Researcher: The target is an SH3b domain-containing protein from Pseudonocardiaceae.

Target sequence: MKKAKALAGAAIAAGAMTLIPATADAAQTTAAASCYVTQGDWGMWCENIANIPAYSRATFDSQIVGRVISSFSFFNCWSAGAYNGRNSIWYWAQTDDTGAYGWISSVYVRTPVDPMRDSVNQMRPC

Starting minibinder: MNKKLSKENVKQILEFFQEYAGDDFEEFKFIAKIFKKSLKVNGEFDEELEELFDEFMEKTKKRISQ

Computed backbone of the complex, before any changes:
């Protein structure tokens, strides 16, 4: 199950992806994880790997302040930080275990592009 | 265990890094090593995790080279 290299959010049942409200999201829903920018606050809802660490600074050598336990989460804004092997984008989010806010490396988030933007909206920088 | 990543959590993250890197062992090695360093800095790295990281490194290297 977890060795699906496709990483197309295939682990996400179609029902979970219907959280994207009936938008004809270009029939590419299954190609990308369920990620979209929220109007108003300009954060994003996005699929992520469960139980990922959140950091006190946008660097891997900072303190872990908590975990995002949920595999579908809200990310408030983005900032540049330490390179993760693919890019230097980090997301600011509230942890599920402690309630503290922390930095989540984009390597843990199933965004189709970093920093996240969809066809209409772009996620705001912190 | 509450705020610390459990061995199972670390394993799940390493499995995701395998998905992330695909057939690029150098990419897997890079992200796994910085994650390992992160755990060390946070005082959450021990011999049990060392064995787990070594296992994943070997397994991933062998899988990709085949």
């Amino acid at each position: 199950m977890k060795k699906a290299k496709a990483l197309a959010g295939a682990a996400i049942a179609a029902g979970a992806m219907t959280l994207i409200p009936a938008t004809a999201d270009a029939a590419q829903t299954t190609a990308a994880a369920s990620c979209y920018v929220t109007q108003g606050d300009w954060g994003m809802w996005c699929e992520n790997i469960a139980n990922i660490p959140a950091y006190s600074r946008a660097t891997f050598d900072s303190q872990i302040v908590g975990r995002v336990i949920s595999s579908f989460s809200f990310f408030n804004c983005w900032s540049a930080g330490a390179y993760n092997g693919r890019n230097s984008i980090w997301y600011w989010a509230q942890t599920d275990d402690t309630g503290a806010y922390g930095w989540i490396s984009s390597v843990y988030v199933r965004t189709p592009v970093d920093p996240m933007r969809d066809s209409v909206n772009q996620m705001r920088p912190c | 265990m509450n705020k610390k990543l459990s061995k199972e959590n670390v394993k799940q993250i390493l499995e995701f890094f395998q998905e992330y890197a695909g057939d690029d062992f150098e990419e897997f090695k890079f992200i796994a090593k910085i994650f390992k360093k992160s755990l060390k800095v946070n005082g959450e790295f021990d011999e049990e995790l060392e064995e787990l990281f070594d296992e994943f490194m070997e397994k991933t290297k062998k899988r990709i080279s085949q």

Modeller: All structures and outcomes here are computed predictions, untested by experiment.

Researcher: The first step is E44->R, in a binder loop where the glutamate just grazes target I64. Would this variant be predicted to lose grip?

Modeller: Yes, its predicted grip loosens, and the starting design remains the incumbent, the best so far. No reliable bound arrangement emerges. The charge reversal may matter, but so faint a contact does not explain the loss.

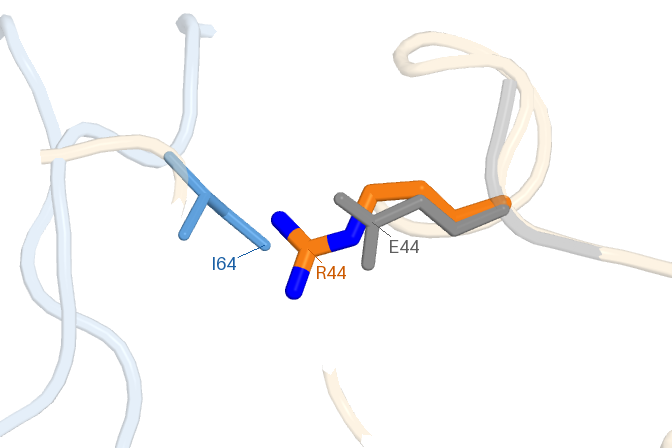
Binder E44->R, overlaid on the earlier pose near target I64, with the old side chain gray, the new one orange and target residues blue. Dashes in these pictures mark polar contacts in a single prediction; the text follows the consensus of the predictions, so the two can differ.

Researcher: In the binder's first helix, E19 forms a salt bridge with target R110. Is the target expected to be bound less tightly after E19->G?

Modeller: Yes, less tightly in the prediction, and the binder's placement becomes uncertain. Glycine cannot pair with arginine, and its flexibility tends to destabilize helices. Either could contribute.

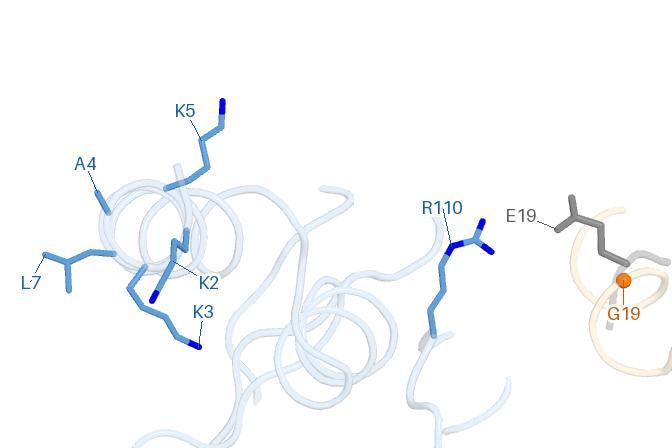
Binder E19->G, with target residues including K2, K5 and R110.

Researcher: Binder F17, on the same helix, rests against target V107 and Y108. Does F17->M make a worse predicted binder than the incumbent?

Modeller: Yes, it is predicted to bind worse, with no dependable pose. Methionine is hydrophobic too, but its flexible chain probably replaces a flat aromatic ring poorly on this patch.

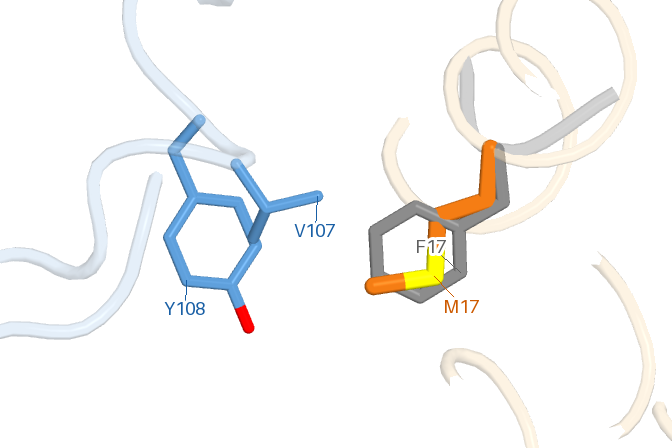
Binder F17->M, overlaid on the earlier pose beside target V107 and Y108.

Researcher: In the binder's second helix, N42 hydrogen-bonds to the backbone of target S62 and I64 and lies against Q63 and I64. Is the computed effect of N42->L on affinity positive, negative or null?

Modeller: Negative, as computed, and the new contacts are unresolved. Leucine is similar in size but has no polar group, so it likely leaves that stretch of target backbone without a partner.

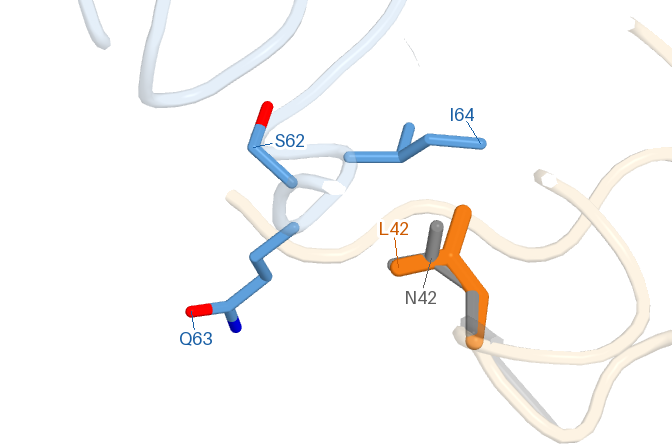
Binder N42->L, overlaid on the earlier pose by target S62, Q63 and I64.

Researcher: What does F17->W do to predicted affinity? It enlarges the binder ring that meets target V107 and Y108.

Modeller: It reduces predicted affinity, leaving no trustworthy pose. Since methionine also loses, the patch seems to favor phenylalanine's particular size and shape over hydrophobic or aromatic character alone.

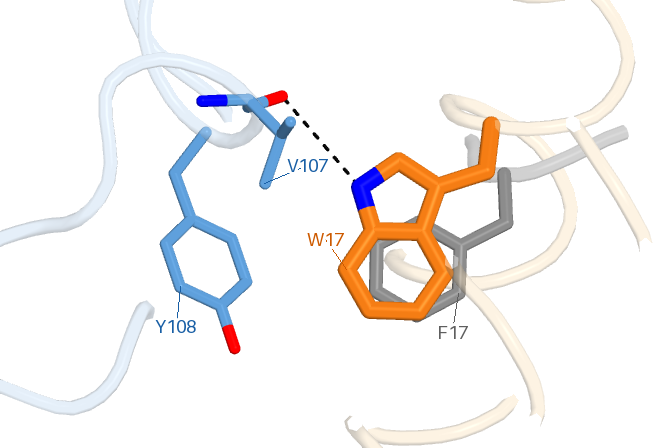
Binder F17->W, with target V107 and Y108.

Researcher: E19->S puts a small polar residue in place of the binder's salt bridge partner for target R110. Is modelled binding more or less avid?

Modeller: Less avid, the model suggests, and where the binder sits is unclear. Like glycine, serine lacks the charge and favors helices less than glutamate does, so the two explanations remain entangled.

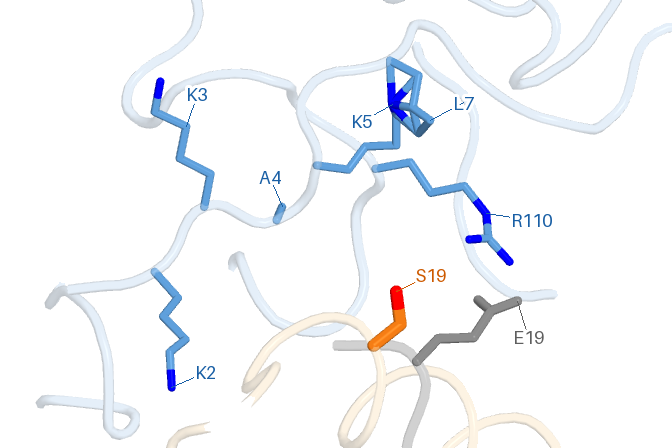
Binder E19->S, with target residues including K2, K5 and R110.

Researcher: Binder S38, in the second helix, nestles against target Y55 and F60, hydrogen-bonding to Y55 and the F60 backbone. Would S38->Q be expected to cost grip?

Modeller: Yes, the expected grip loosens, with no settled placement. Glutamine can form hydrogen bonds, but it is probably too long to make them where serine does.

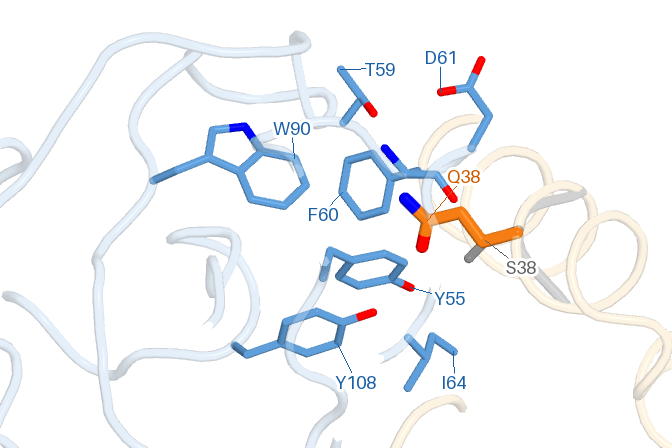
Binder S38->Q, overlaid on the earlier pose among target residues including Y55, F60 and D61.

Researcher: N9->S shortens a residue in the binder's first helix that touches target N51. Will predicted binding be less tight?

Modeller: Yes, it is predicted to be less tight. The variant cannot be placed reliably, but serine may simply be too short to maintain the contact with target N51.

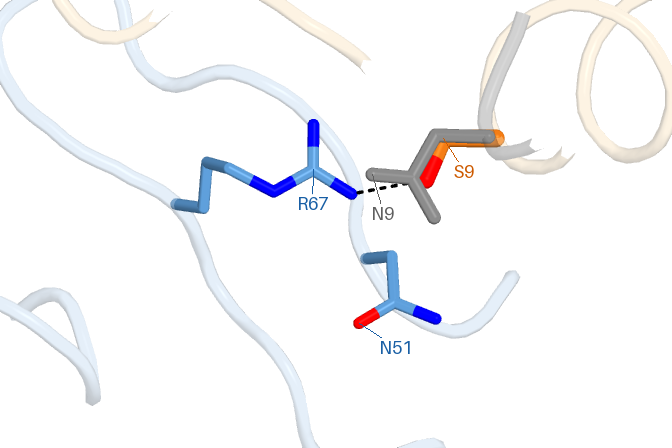
Binder N9->S, with target N51 and R67.

Researcher: S38->L puts a hydrophobic side chain where the binder's serine bonds to target Y55 and F60. Is that modelled as a worse binder than the incumbent?

Modeller: Yes, modelled binding is worse, without a clear pose. Aromatic neighbors might seem to suit leucine, but it gives up the hydroxyl and probably crowds a tight space.

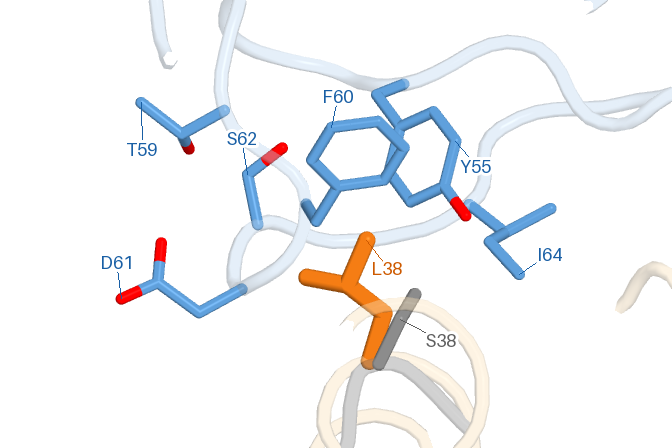
Binder S38->L, overlaid on the earlier pose among target residues including Y55, F60 and I64.

Researcher: Binder F16, in the first helix, lies against target I49, Y108 and R110. Is the predicted effect of F16->W on affinity positive, negative or null?

Modeller: Positive, and the predicted gain is large, so this becomes the incumbent. Binder W16 keeps contact with target I49 and R110 and adds a hydrogen bond to the backbone of target V107. Tryptophan's ring NH is a donor that phenylalanine lacks, and it plausibly anchors the helix. The gain comes even though this position stops touching target Y108 and binder E19 loses its salt bridge to target R110.

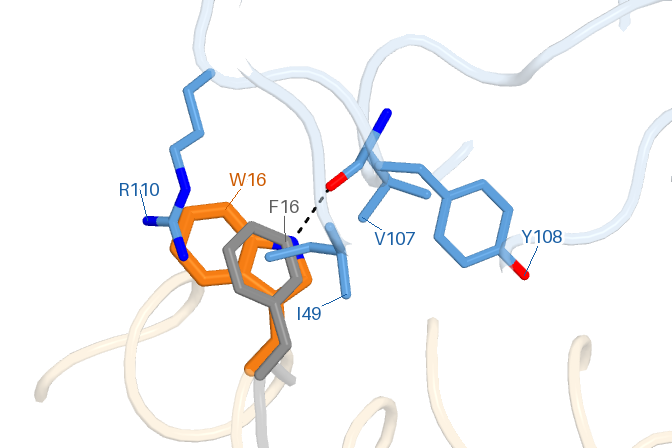
Binder F16->W, with target I49, V107, Y108 and R110.

Researcher: With W16 carried forward, what does S38->N do to computed affinity? It replaces the binder hydroxyl at target Y55 and F60 with a short amide.

Modeller: It reduces computed affinity sharply, and no convincing pose remains. Glutamine, leucine and now asparagine all lose, suggesting that the site has room for little more than serine.

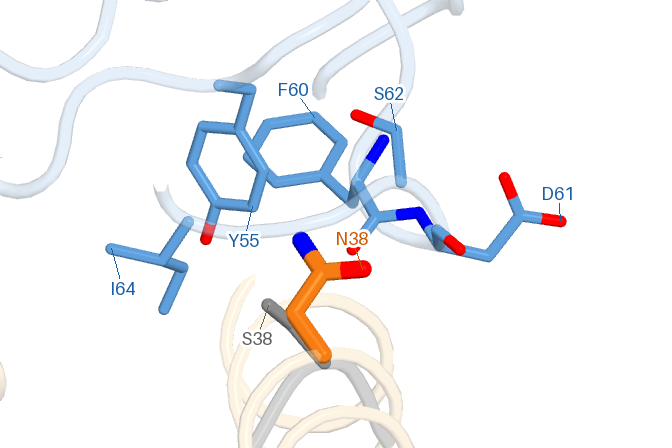
Binder S38->N, overlaid on the earlier pose among target residues including Y55, F60 and S62.

Researcher: W16->V swaps out the binder ring that contacts target I49 and R110 and bonds to the V107 backbone. Is predicted binding more or less avid?

Modeller: Far less avid, by the prediction, with no credible placement. Valine has neither the broad surface nor the donor, and its branching near the backbone suits helices poorly. All of these may contribute.

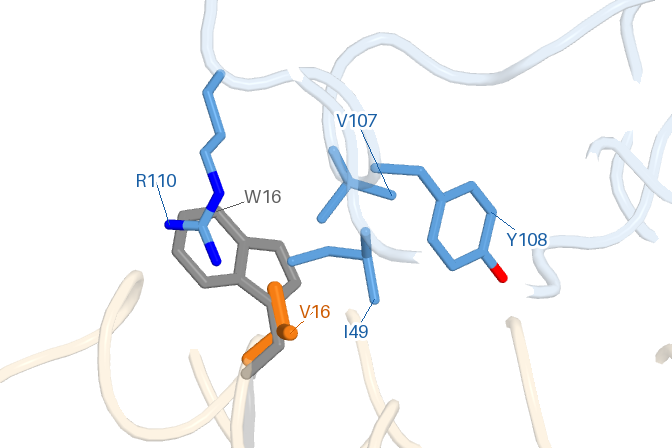
Binder W16->V, overlaid on the earlier pose with target I49, V107, Y108 and R110.

Researcher: In the incumbent's second helix, I31 sits against target F60, N84 and V107. Would an I31->E variant lose grip in the model?

Modeller: Yes, its modelled grip loosens greatly, and its contacts cannot be assigned. A charged group between target F60 and V107 would likely shed water without gaining a compensating partner.

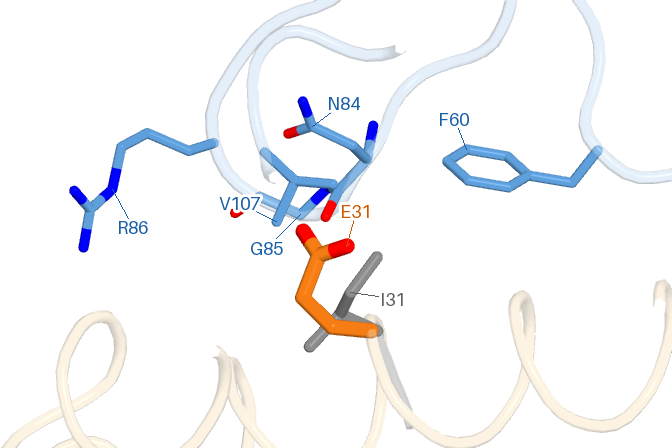
Binder I31->E, overlaid on the earlier pose among target residues including F60, N84 and V107.

Researcher: F17->D puts a short acid in place of the binder ring on target V107 and Y108. Is the target predicted to be held less tightly?

Modeller: Yes, less tightly, as predicted. Binder D17 only brushes target Y108. Binder W16 picks up contact with that tyrosine, but binder I31 loses target F60 and N84, and binder S38 loses its bond to the target F60 backbone. Losing the ring on one helix apparently disturbs the seating of the other.

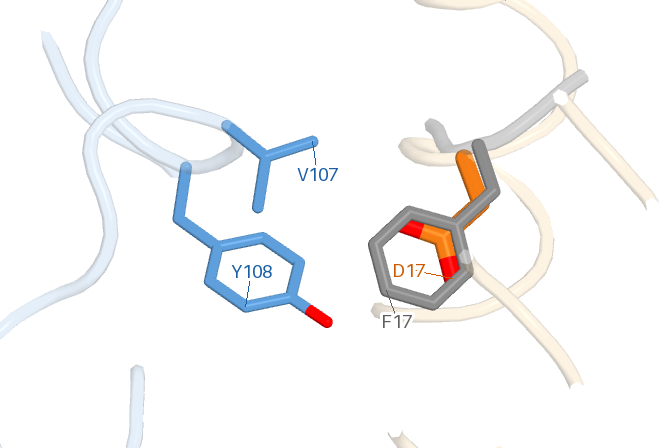
Binder F17->D, with target V107 and Y108.

Researcher: Binder E27, in the second helix, leans on target R86 and forms a salt bridge with it. Is E27->Q expected to bind worse than the incumbent?

Modeller: No, it is expected to bind better, and the incumbent now carries both W16 and Q27. The glutamine gives up target R86 and hydrogen-bonds to the backbone of target G85. An amide can donate to a backbone carbonyl, which a carboxylate cannot, and that may be worth more here than a charge pair competing with water.

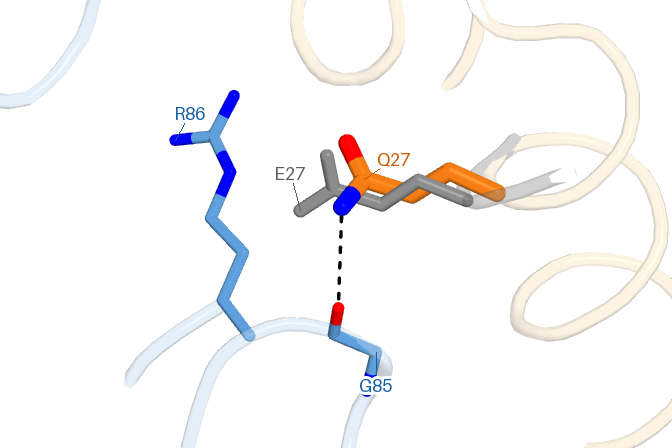
Binder E27->Q, with target G85 and R86.

Researcher: Binder Q12, in the first helix, hydrogen-bonds to the backbone of target A50. Is the modelled effect of Q12->H on affinity positive, negative or null?

Modeller: About null in the model, so the incumbent keeps glutamine. Histidine makes only glancing contact with target I49 and A50. The lost bond seems to contribute little, so backbone hydrogen bonds are probably not all equally valuable.

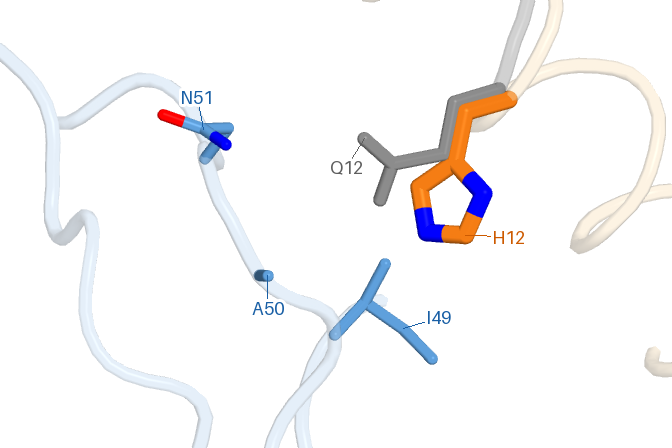
Binder Q12->H, with target I49, A50 and N51.

Researcher: What does N42->V do to predicted affinity? It removes the binder amide that lies along target Q63 and bonds to the S62 and I64 backbone.

Modeller: It reduces predicted affinity greatly, leaving the pose undetermined. As with leucine, the likely cause is that a nonpolar side chain cannot replace those hydrogen bonds.

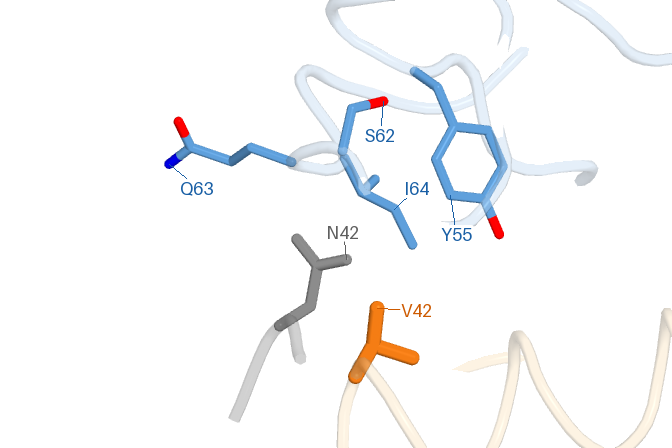
Binder N42->V, overlaid on the earlier pose with target Y55, S62, Q63 and I64.

Researcher: In the incumbent, E19 has no persistent target contact. After the mutation E19->Q, is computed binding more or less avid?

Modeller: Apparently neither; computed binding looks about the same, and the incumbent stays. Binder Q19 also has no lasting contact, while binder Q27 settles against target G85. The charge seems dispensable here. Glycine and serine replace it in a design that still has the salt bridge, and both suit helices less than glutamine, so either difference could explain their losses.

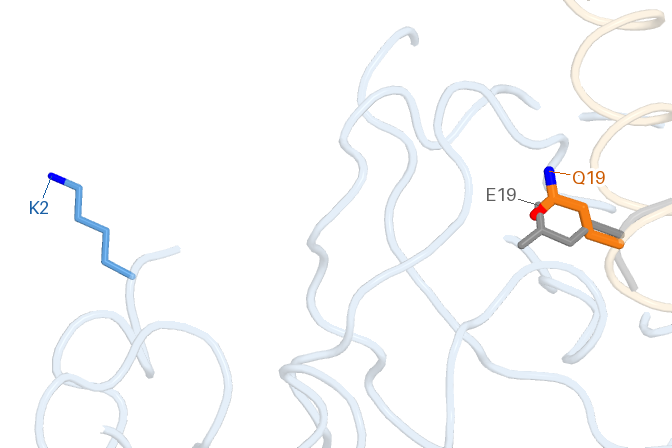
Binder E19->Q, with target K2.

Researcher: Binder N9 now both touches target N51 and hydrogen-bonds to its backbone. Would N9->E loosen the predicted grip?

Modeller: Yes, the predicted grip loosens, so asparagine stays. Binder E9 still touches target N51 and gains a salt bridge with target R67, but the backbone bond disappears and binder I13 loses contact with target Y108. The new charge pair apparently fails to repay those losses.

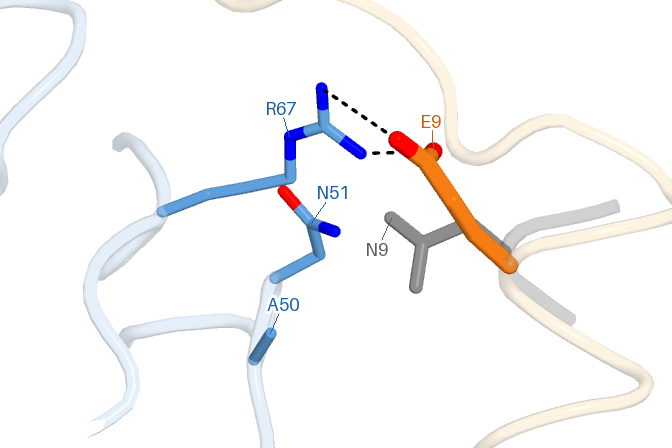
Binder N9->E, with target A50, N51 and R67.

Researcher: Which design is best overall?

Modeller: The one carrying F16->W and E27->Q. It is predicted to bind far better than the start, with a confidently modelled interface.

Final sequence: MNKKLSKENVKQILEWFQEYAGDDFEQFKFIAKIFKKSLKVNGEFDEELEELFDEFMEKTKKRISQ

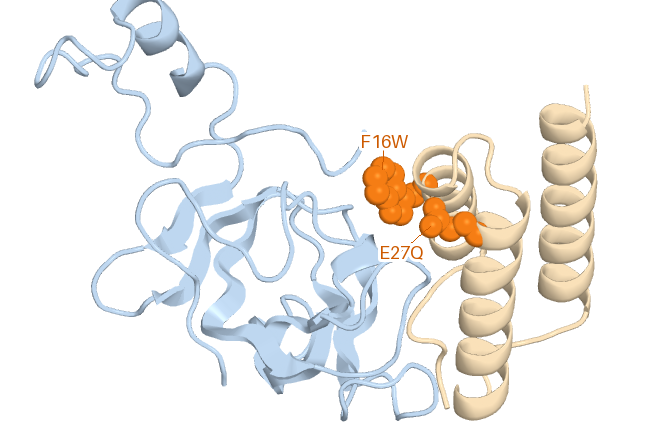
The whole final complex, with the target pale blue, the binder pale orange and side chains that differ from the start as orange spheres.

Researcher: What does this target want from a binder?

Modeller: The predictions favor closely fitted hydrophobic groups alongside hydrogen bonds to the target's backbone. On the binder's first helix, that means tryptophan at 16 to cover target I49 and R110 and bond to V107, phenylalanine at 17 against target V107 and Y108, and asparagine at 9 for target N51.

On the second helix, they favor a neutral amide at 27 for target G85, hydrophobic isoleucine at 31 near target V107, a small serine at 38 for target Y55 and F60, and asparagine at 42 for target S62 and I64. Binder Y20, F30 and I34 also line the interface, though no step tests them.

The predictions tolerate histidine at binder position 12 and glutamine at 19. They disfavor larger residues at 38, nonpolar ones at 42, acids at 9, 17 or 31, and valine at 16. In the starting design, they also disfavor methionine or tryptophan at 17, serine at 9, glycine or serine at 19, and arginine at 44. At both 9 and 27, they prefer an amide bonded to the target's backbone over a salt bridge to a nearby arginine.